User: The target is a DsrE family protein from a Chloroflexota bacterium.

Target sequence: MKDSILFLINSQPASPNAARAFESALTLRADGHPITLFLLQDAVLTGLKGEGSQAGMLMGHIQCKGISVYALGEDLAMRGFTQTNLRDGICIADYAQMVDLFETHTRVIGAL

Starting nanobody, numbered sequentially: EVQLVESGGGLVQAGGSLRLSCVASGIDISRFDMAWYRQPPGNERDWVATISLFGTNYADSVKGRFTVSRDNAKNTLYLQMNSLEPEDTATYYCWDQFRQIWGQGTLVTVSS

Here is the predicted structure of the unmutated complex.
Amino acid sequence: MKDSILFLINSQPASPNAARAFESALTLRADGHPITLFLLQDAVLTGLKGEGSQAGMLMGHIQCKGISVYALGEDLAMRGFTQTNLRDGICIADYAQMVDLFETHTRVIGAL
Amino acid sequence: EVQLVESGGGLVQAGGSLRLSCVASGIDISRFDMAWYRQPPGNERDWVATISLFGTNYADSVKGRFTVSRDNAKNTLYLQMNSLEPEDTATYYCWDQFRQIWGQGTLVTVSS
């Protein structure tokens, strides 16, 4: 069984680290790893509609590849955003759901 | 262990309606984010609608025409599709975001 991998992403969208993290996630998913992305801190901005960075453009391909994407609700709310501002298919999560994700993934990579 | 089985697809004329069902086993769908995706012939899967703890959300192309809902007693997710257009032709998939499980798909064909 391939490891299930939870990526914790906190880099702002324009950071080269954000684009590299999303590219790594896509590569590992293609290699058969179950992948979940959890966006926190400034990385929640990558989930916003119309965000134009390379990381934001990669986001459009991620969900059709069977990768789950969550954004931390507290970090969105602190920045003035709600579900209506998020790209299609991204789910808002709270801290309890983040803990549940830690329990169901064999590997955690972060913070990136 | 977790299984998602879609049904309700078929051939329908433009302007018609269909209701898709996704029966889940091995998970209580009332507690997890669930979604509908569709894969048009020759294309990648596109997000259609999500039902989560935070409510429902829809792709712009289906908003006002499609309604996602769930019946917790039957552990079943529904997609009510009204005012169908030929562009809605696709295989429709049920998606469990938390466990990253797809159903087998149900084909919807909308003829002009």

Expert: All structures and binding changes discussed here are computed predictions, not laboratory measurements.

User: What does Phe54Trp/Trp95Leu do to the starting template?

Expert: It is predicted to diminish binding. In the template, Phe54 in CDR2 rests against target Ile92, and Trp95 in CDR3 lies over target Gly66. The mutant enlarges one ring and removes the other, but it cannot be placed reliably on the target, and the two effects cannot be separated.

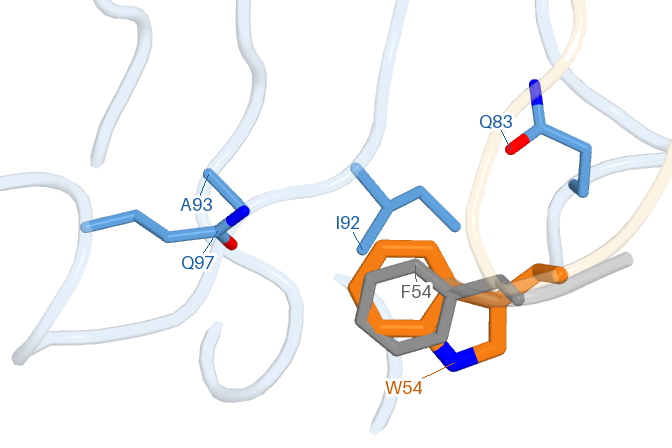
Phe54Trp near target Gln83, Ile92 and Ala93, with the old side chain gray, the new one orange and target residues blue. Here and below, any dashes link polar atoms that lie close in one sampled model; the discussion ignores those that don't recur across predictions.

User: How about Thr50Ser/Gln97Ala?

Expert: Predicted affinity decreases. Thr50 in CDR2 only grazes target Cys91, whereas the binder's Gln97 in CDR3 lies against target Ser68, Tyr70 and Cys91 and hydrogen-bonds to the Val69 backbone. Alanine could offer little of that side-chain contact. This is a plausible cause, though the mutant's pose is uncertain and neither mutation is tested alone.

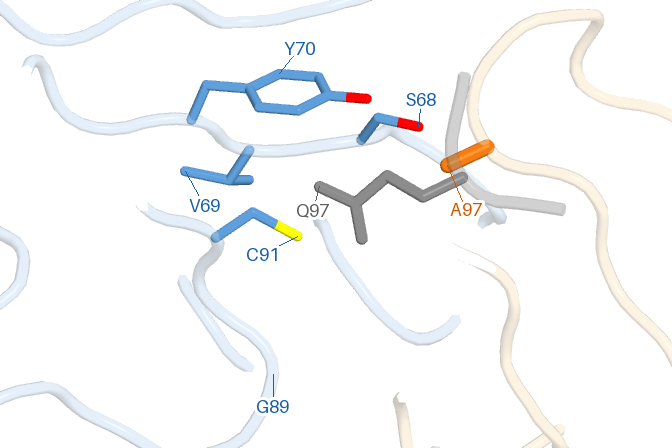
Gln97Ala with target Ser68, Val69, Tyr70 and Cys91.

User: And Gln100Leu?

Expert: This mutant is expected to be a weaker binder. Gln100 in CDR3 hydrogen-bonds to target Thr36, Ser68 and the Ile35 backbone. Leucine's side chain cannot form such bonds, and no dependable pose emerges, so this particular template may rely on them.

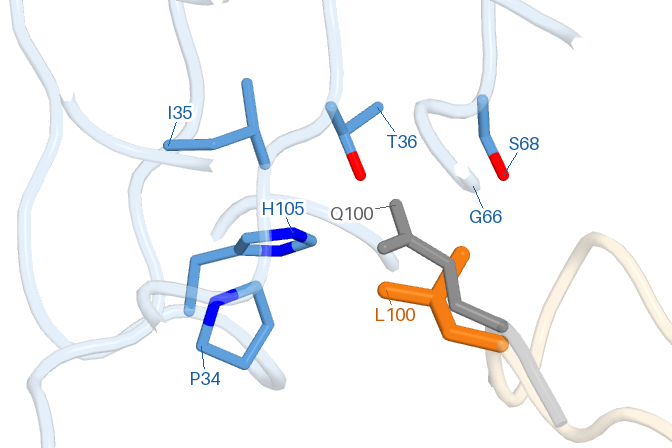
Gln100Leu laid onto the template's pose, near target Ile35, Thr36 and Ser68.

User: What happens with Asp33Ser/Phe54His?

Expert: Predicted binding is much weaker. Asp33 in CDR1 normally contacts target Cys91. At binder position 54, histidine is smaller and more polar than phenylalanine, and probably a poorer partner for the hydrocarbon side chain of target Ile92. The mutant's placement is unresolved, however, and both mutations could contribute.

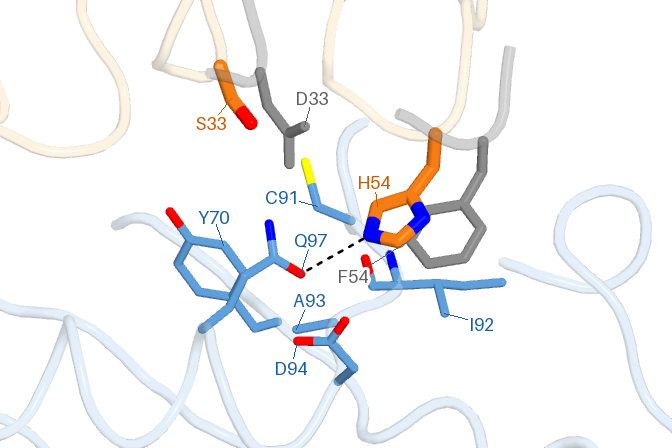
Phe54His and Asp33Ser with target Cys91, Ile92 and Ala93.

User: What about Phe54Leu alone?

Expert: It is predicted to be strongly deleterious, and no convincing complex forms in the model. Leucine is still hydrophobic, so that property alone seems insufficient beside target Ile92. The size and flat face of the phenyl ring probably matter.

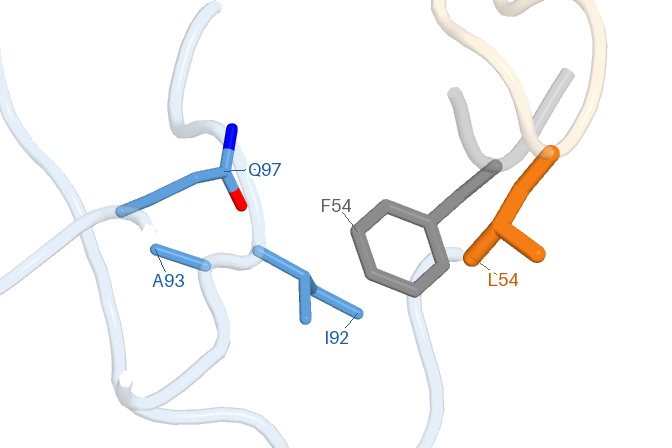
Phe54Leu laid onto the template's pose, near target Ile92 and Ala93.

User: How does Asp33Ser/Gln97Tyr fare?

Expert: It is predicted to boost binding and becomes the template. Ser33 keeps the contact with target Cys91. Tyr97 still lies against target Ser68, Tyr70 and Cys91, and reaches Gly89, hydrogen-bonding to its backbone in place of Val69's. The binder's main chain here now bonds to target Tyr70 as well as Ser68.

Elsewhere, binder Asn57 gains a hydrogen bond to the backbone of target Gln83, while binder Gln100 loses its bond to Ser68. Tyrosine's broad ring and polar tip seem suited to these target strands, but Ser33 may share the credit.

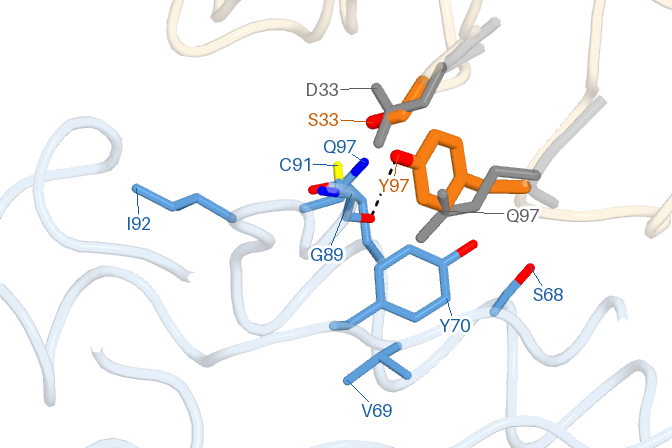
Gln97Tyr and Asp33Ser with target Ser68, Tyr70, Gly89 and Cys91.

User: What is predicted for Gly55Trp/Tyr97Phe?

Expert: Predicted affinity decreases sharply. Phenylalanine lacks the hydroxyl that lets Tyr97 bond to the backbone of target Gly89. Meanwhile, Gly55 in CDR2, which only brushes target Gln83, acquires a bulky side chain that could crowd the interface or strain the loop. With no trustworthy pose, either explanation remains possible.

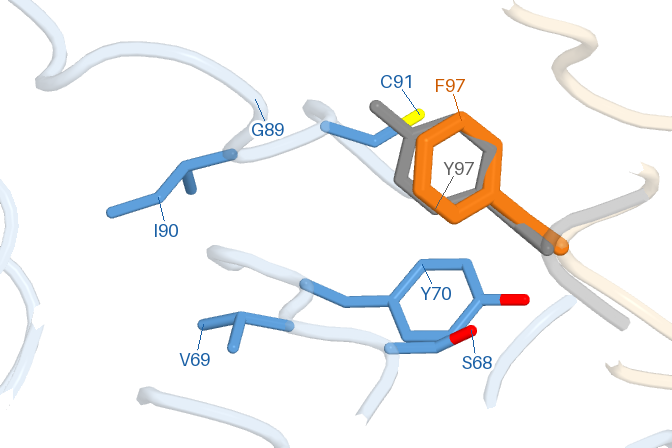
Tyr97Phe laid onto the template's pose, near target Ser68, Tyr70, Gly89 and Cys91.

User: And Arg31Phe?

Expert: The mutant is expected to be a much weaker binder. Arg31 in CDR1 forms a salt bridge with Asp100 on a target helix. Phenylalanine cannot pair with that charge and makes only marginal contact with the target's Gln97, so the lost bridge is the likely cause.

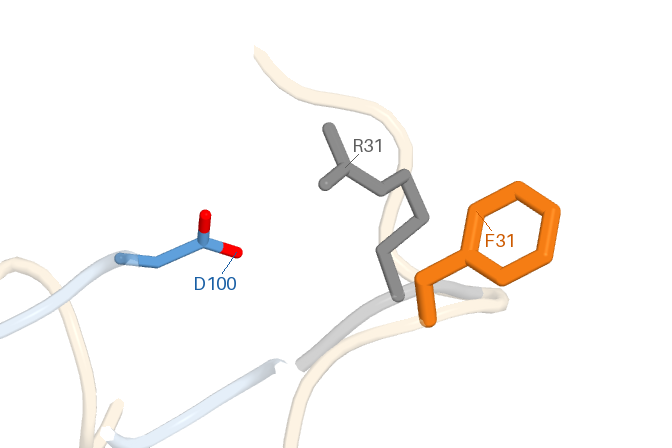
Arg31Phe with target Asp100.

User: What does Phe32Tyr/Leu53Ser do?

Expert: Predicted binding is stronger, and both mutations enter the template. In CDR1, Phe32 has no persistent target contact, while Tyr32 just reaches target Asp100. In CDR2, Ser53 skims the target's Gln97, as leucine does. Framework residue Glu44 also gains contact with target Cys64. More polar side chains may suit this polar edge, but such faint contacts explain little and single out neither mutation.

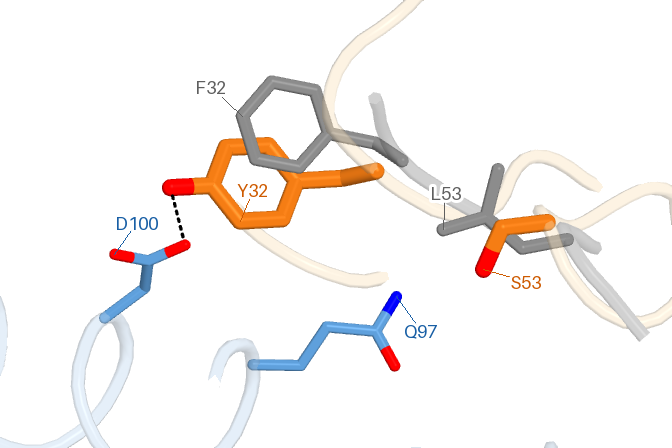
Leu53Ser and Phe32Tyr with target Gln97 and Asp100.

User: How about Ser52Glu?

Expert: It is predicted to diminish binding. Ser52 in CDR2 hardly meets target Cys91, whereas glutamate presses against Cys91 and Ile92 and hydrogen-bonds to target Gln83 and the Ile92 backbone. These added contacts do not explain the result. One possibility is that stripping water from a charged group costs more than the new bonds repay.

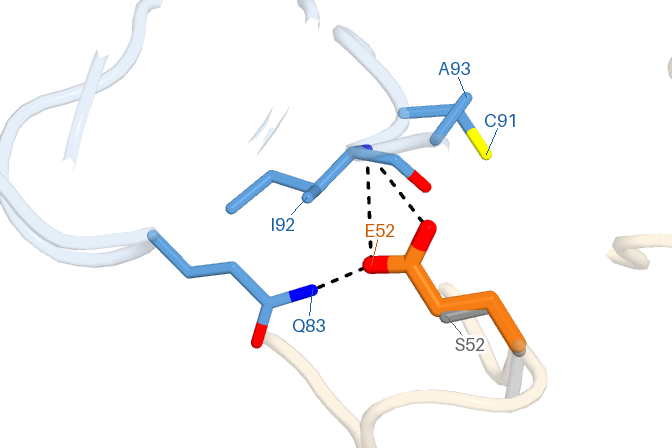
Ser52Glu with target Gln83, Cys91 and Ile92.

User: What does Gln100Leu do in the current template?

Expert: Here predicted affinity increases, and the mutation is kept. Leucine gives up glutamine's hydrogen bonds to target Ile35 and Thr36 and instead nestles against Pro34, Ile35 and Ser68. Binder Trp95 gains a hydrogen bond to target Ser68. Binder Asn57 settles against target Gln83, while binder Thr56 loses a backbone bond to that residue.

The same mutation is predicted to be deleterious in the starting design, so context matters. Glutamine has since lost its bond to Ser68, and Tyr97 may now anchor CDR3 well enough for nonpolar contact to be the better trade.

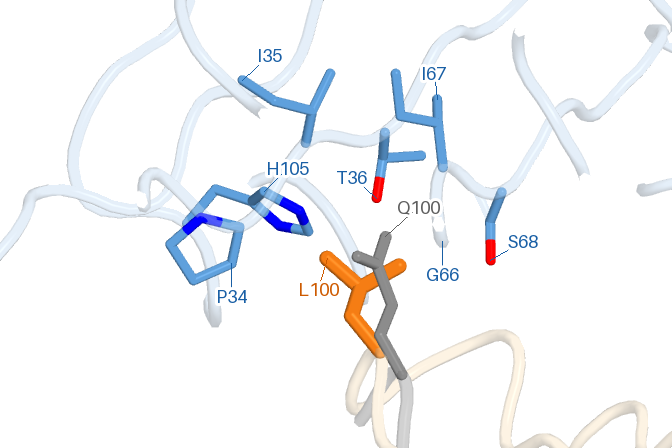
Gln100Leu with target Pro34, Ile35, Thr36 and Ser68.

User: And Phe54Leu/Trp95Ser?

Expert: Predicted binding is far weaker, with no reliable placement on the target. Phe54 now spans target Ile92, Ala93 and Asp94, and Trp95 covers target Gly66 while bonding to Ser68. Both rings are removed at once. Phe54Leu alone is already predicted to be strongly deleterious in the starting design, so the cost of Trp95Ser remains unknown.

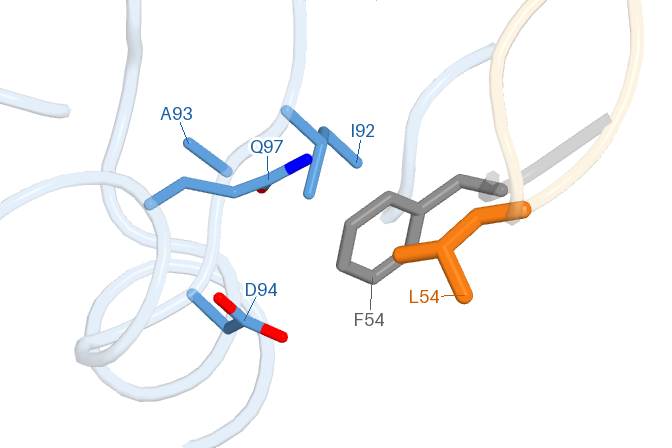
Phe54Leu laid onto the template's pose, near target Ile92, Ala93 and Asp94.

User: What happens with Tyr97Met?

Expert: Predicted affinity decreases substantially. The main-chain hydrogen bonds to target Ser68 and Tyr70 survive, but of tyrosine's side-chain contacts, methionine keeps only Cys91. The bond to target Gly89 disappears, as does the one between binder Trp95 and target Ser68. Backbone pairing alone seems insufficient, and the ring and hydroxyl probably both contribute.

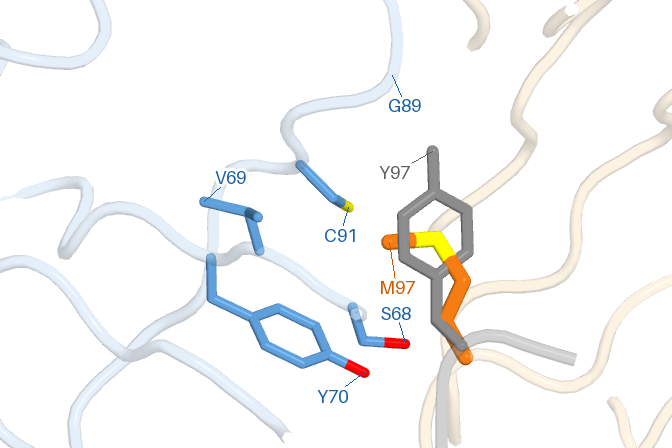
Tyr97Met with target Ser68, Tyr70, Gly89 and Cys91.

User: How does Phe98Val fare?

Expert: It is predicted to diminish binding greatly. Phe98 in CDR3 lies across Asp100, Leu101 and Thr104 of a target helix, while valine reaches only Thr104. Binder Glu44 also loses contact with target Cys64. Valine appears too short to cover this helical surface.

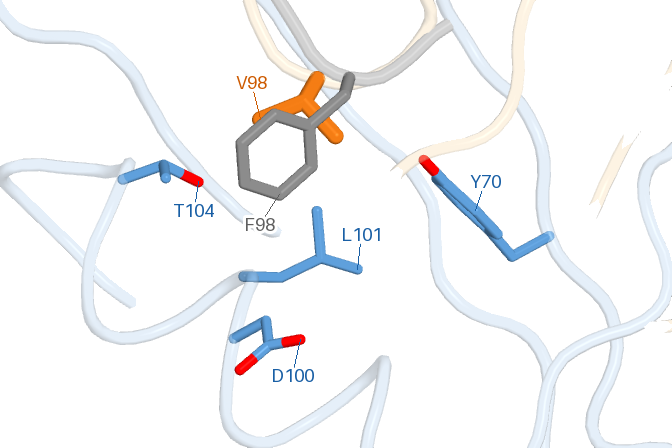
Phe98Val with target Asp100, Leu101 and Thr104.

User: What about Arg99His?

Expert: It is predicted to be beneficial and joins the template. Neither arginine nor histidine at this CDR3 position makes lasting contact with the target, but binder Glu44 gains a salt bridge with target Lys65. The effect is presumably indirect, perhaps through loop shape or reduced positive charge, and local contacts do not account for it.

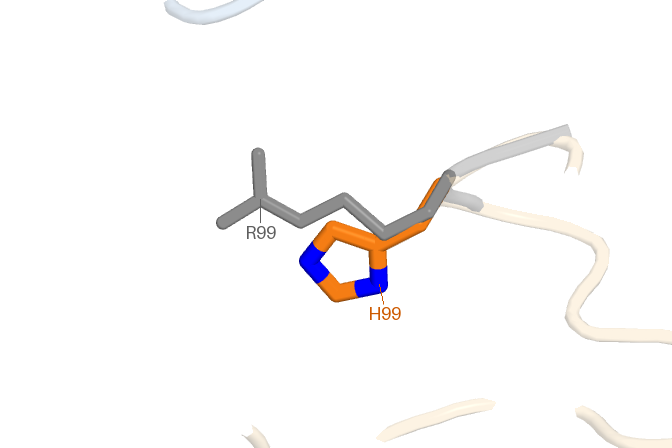
Arg99His, with no target residue close enough to be drawn.

User: And Leu100Ile?

Expert: This mutant is expected to be a weaker binder. Isoleucine keeps the contacts with target Pro34 and Ile35 but misses Ser68. Binder Trp95 now leans against Ser68, and the salt bridge between binder Glu44 and target Lys65 is lost. The two side chains are the same size, so isoleucine's branching nearer the backbone probably fits less well.

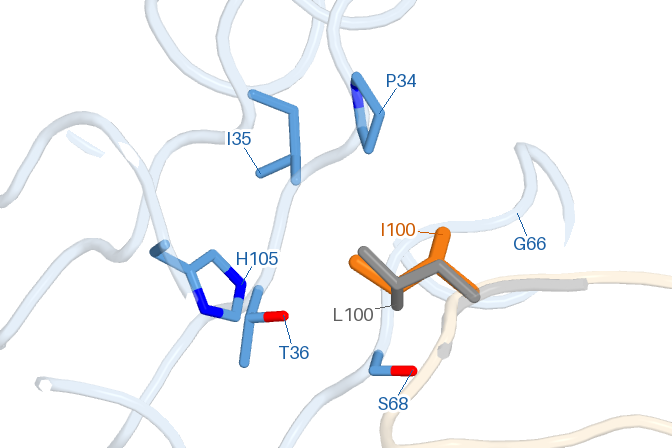
Leu100Ile with target Pro34, Ile35 and Ser68.

User: What does Thr56Gln/Phe98Val do?

Expert: It is predicted to be strongly deleterious, and the mutant's pose is uncertain. Thr56 in CDR2 has no stable target contact in this template. Phe98 covers target Asp100, Leu101 and Thr104, and its backbone bonds to target Tyr70. Given the earlier result for Phe98Val alone, losing the ring is the likely cause, and Thr56Gln does not compensate.

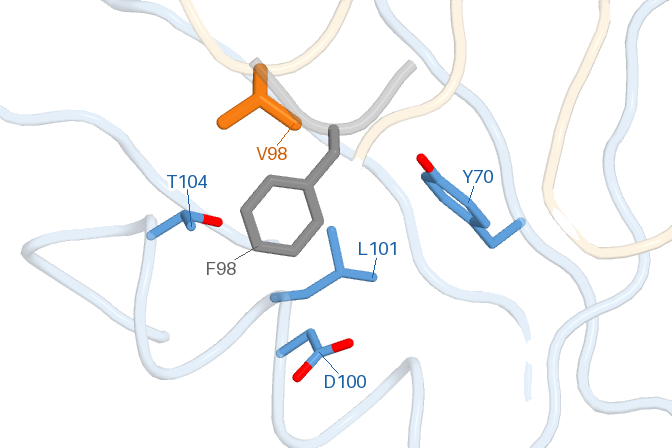
Phe98Val with target Tyr70, Asp100, Leu101 and Thr104.

User: Which design is best overall?

Expert: It is the template carrying Phe32Tyr/Asp33Ser/Leu53Ser/Gln97Tyr/Arg99His/Gln100Leu. Its predicted binding is much stronger than the starting design's, and its interface is modelled with confidence.

Final sequence: EVQLVESGGGLVQAGGSLRLSCVASGIDISRYSMAWYRQPPGNERDWVATISSFGTNYADSVKGRFTVSRDNAKNTLYLQMNSLEPEDTATYYCWDYFHLIWGQGTLVTVSS

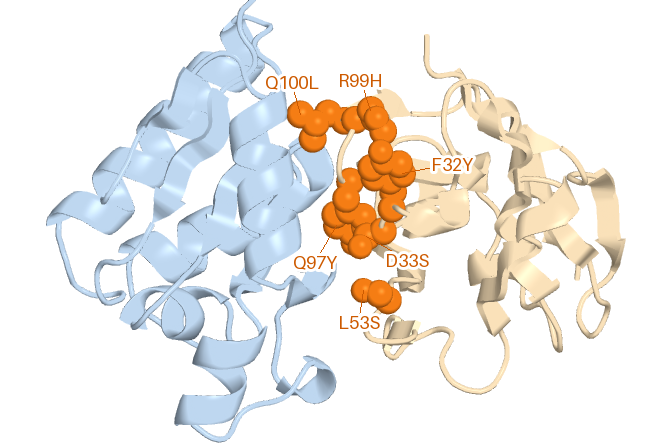
The final complex, with the target pale blue, the binder pale orange and side chains that differ from the start as orange spheres.

User: What does this target want from a binder?

Expert: The predictions favor a CDR3 that hydrogen-bonds through its backbone to target Ser68 and Tyr70 and covers the surrounding surface with large side chains. Binder position 97 does best with tyrosine, whose ring meets Ser68, Tyr70 and Cys91 and whose hydroxyl reaches Gly89. Position 98 favors phenylalanine across target Asp100, Leu101 and Thr104. Position 100 favors leucine against target Pro34, Ile35 and Ser68, though only with the earlier mutations in place. Trp95 sits over target Gly66 and bonds to Ser68, but is never varied alone.

Outside CDR3, the predictions favor phenylalanine at binder position 54 against target Ile92 and Ala93. Arginine is preferred to phenylalanine at position 31, although its salt bridge to target Asp100 is not among the final design's main contacts. Binder Asn57 meets target Gln83, and the framework adds Glu44 against target Cys64 and Lys65, Trp47 against Asp88 and Gly89, and Trp102 against Gly66.

The predictions argue against smaller aliphatic side chains at binder positions 54, 97 and 98, glutamate at 52, and isoleucine in place of Leu100. At this interface, they favor well-fitted side chains over simply adding hydrophobicity or hydrogen bonds.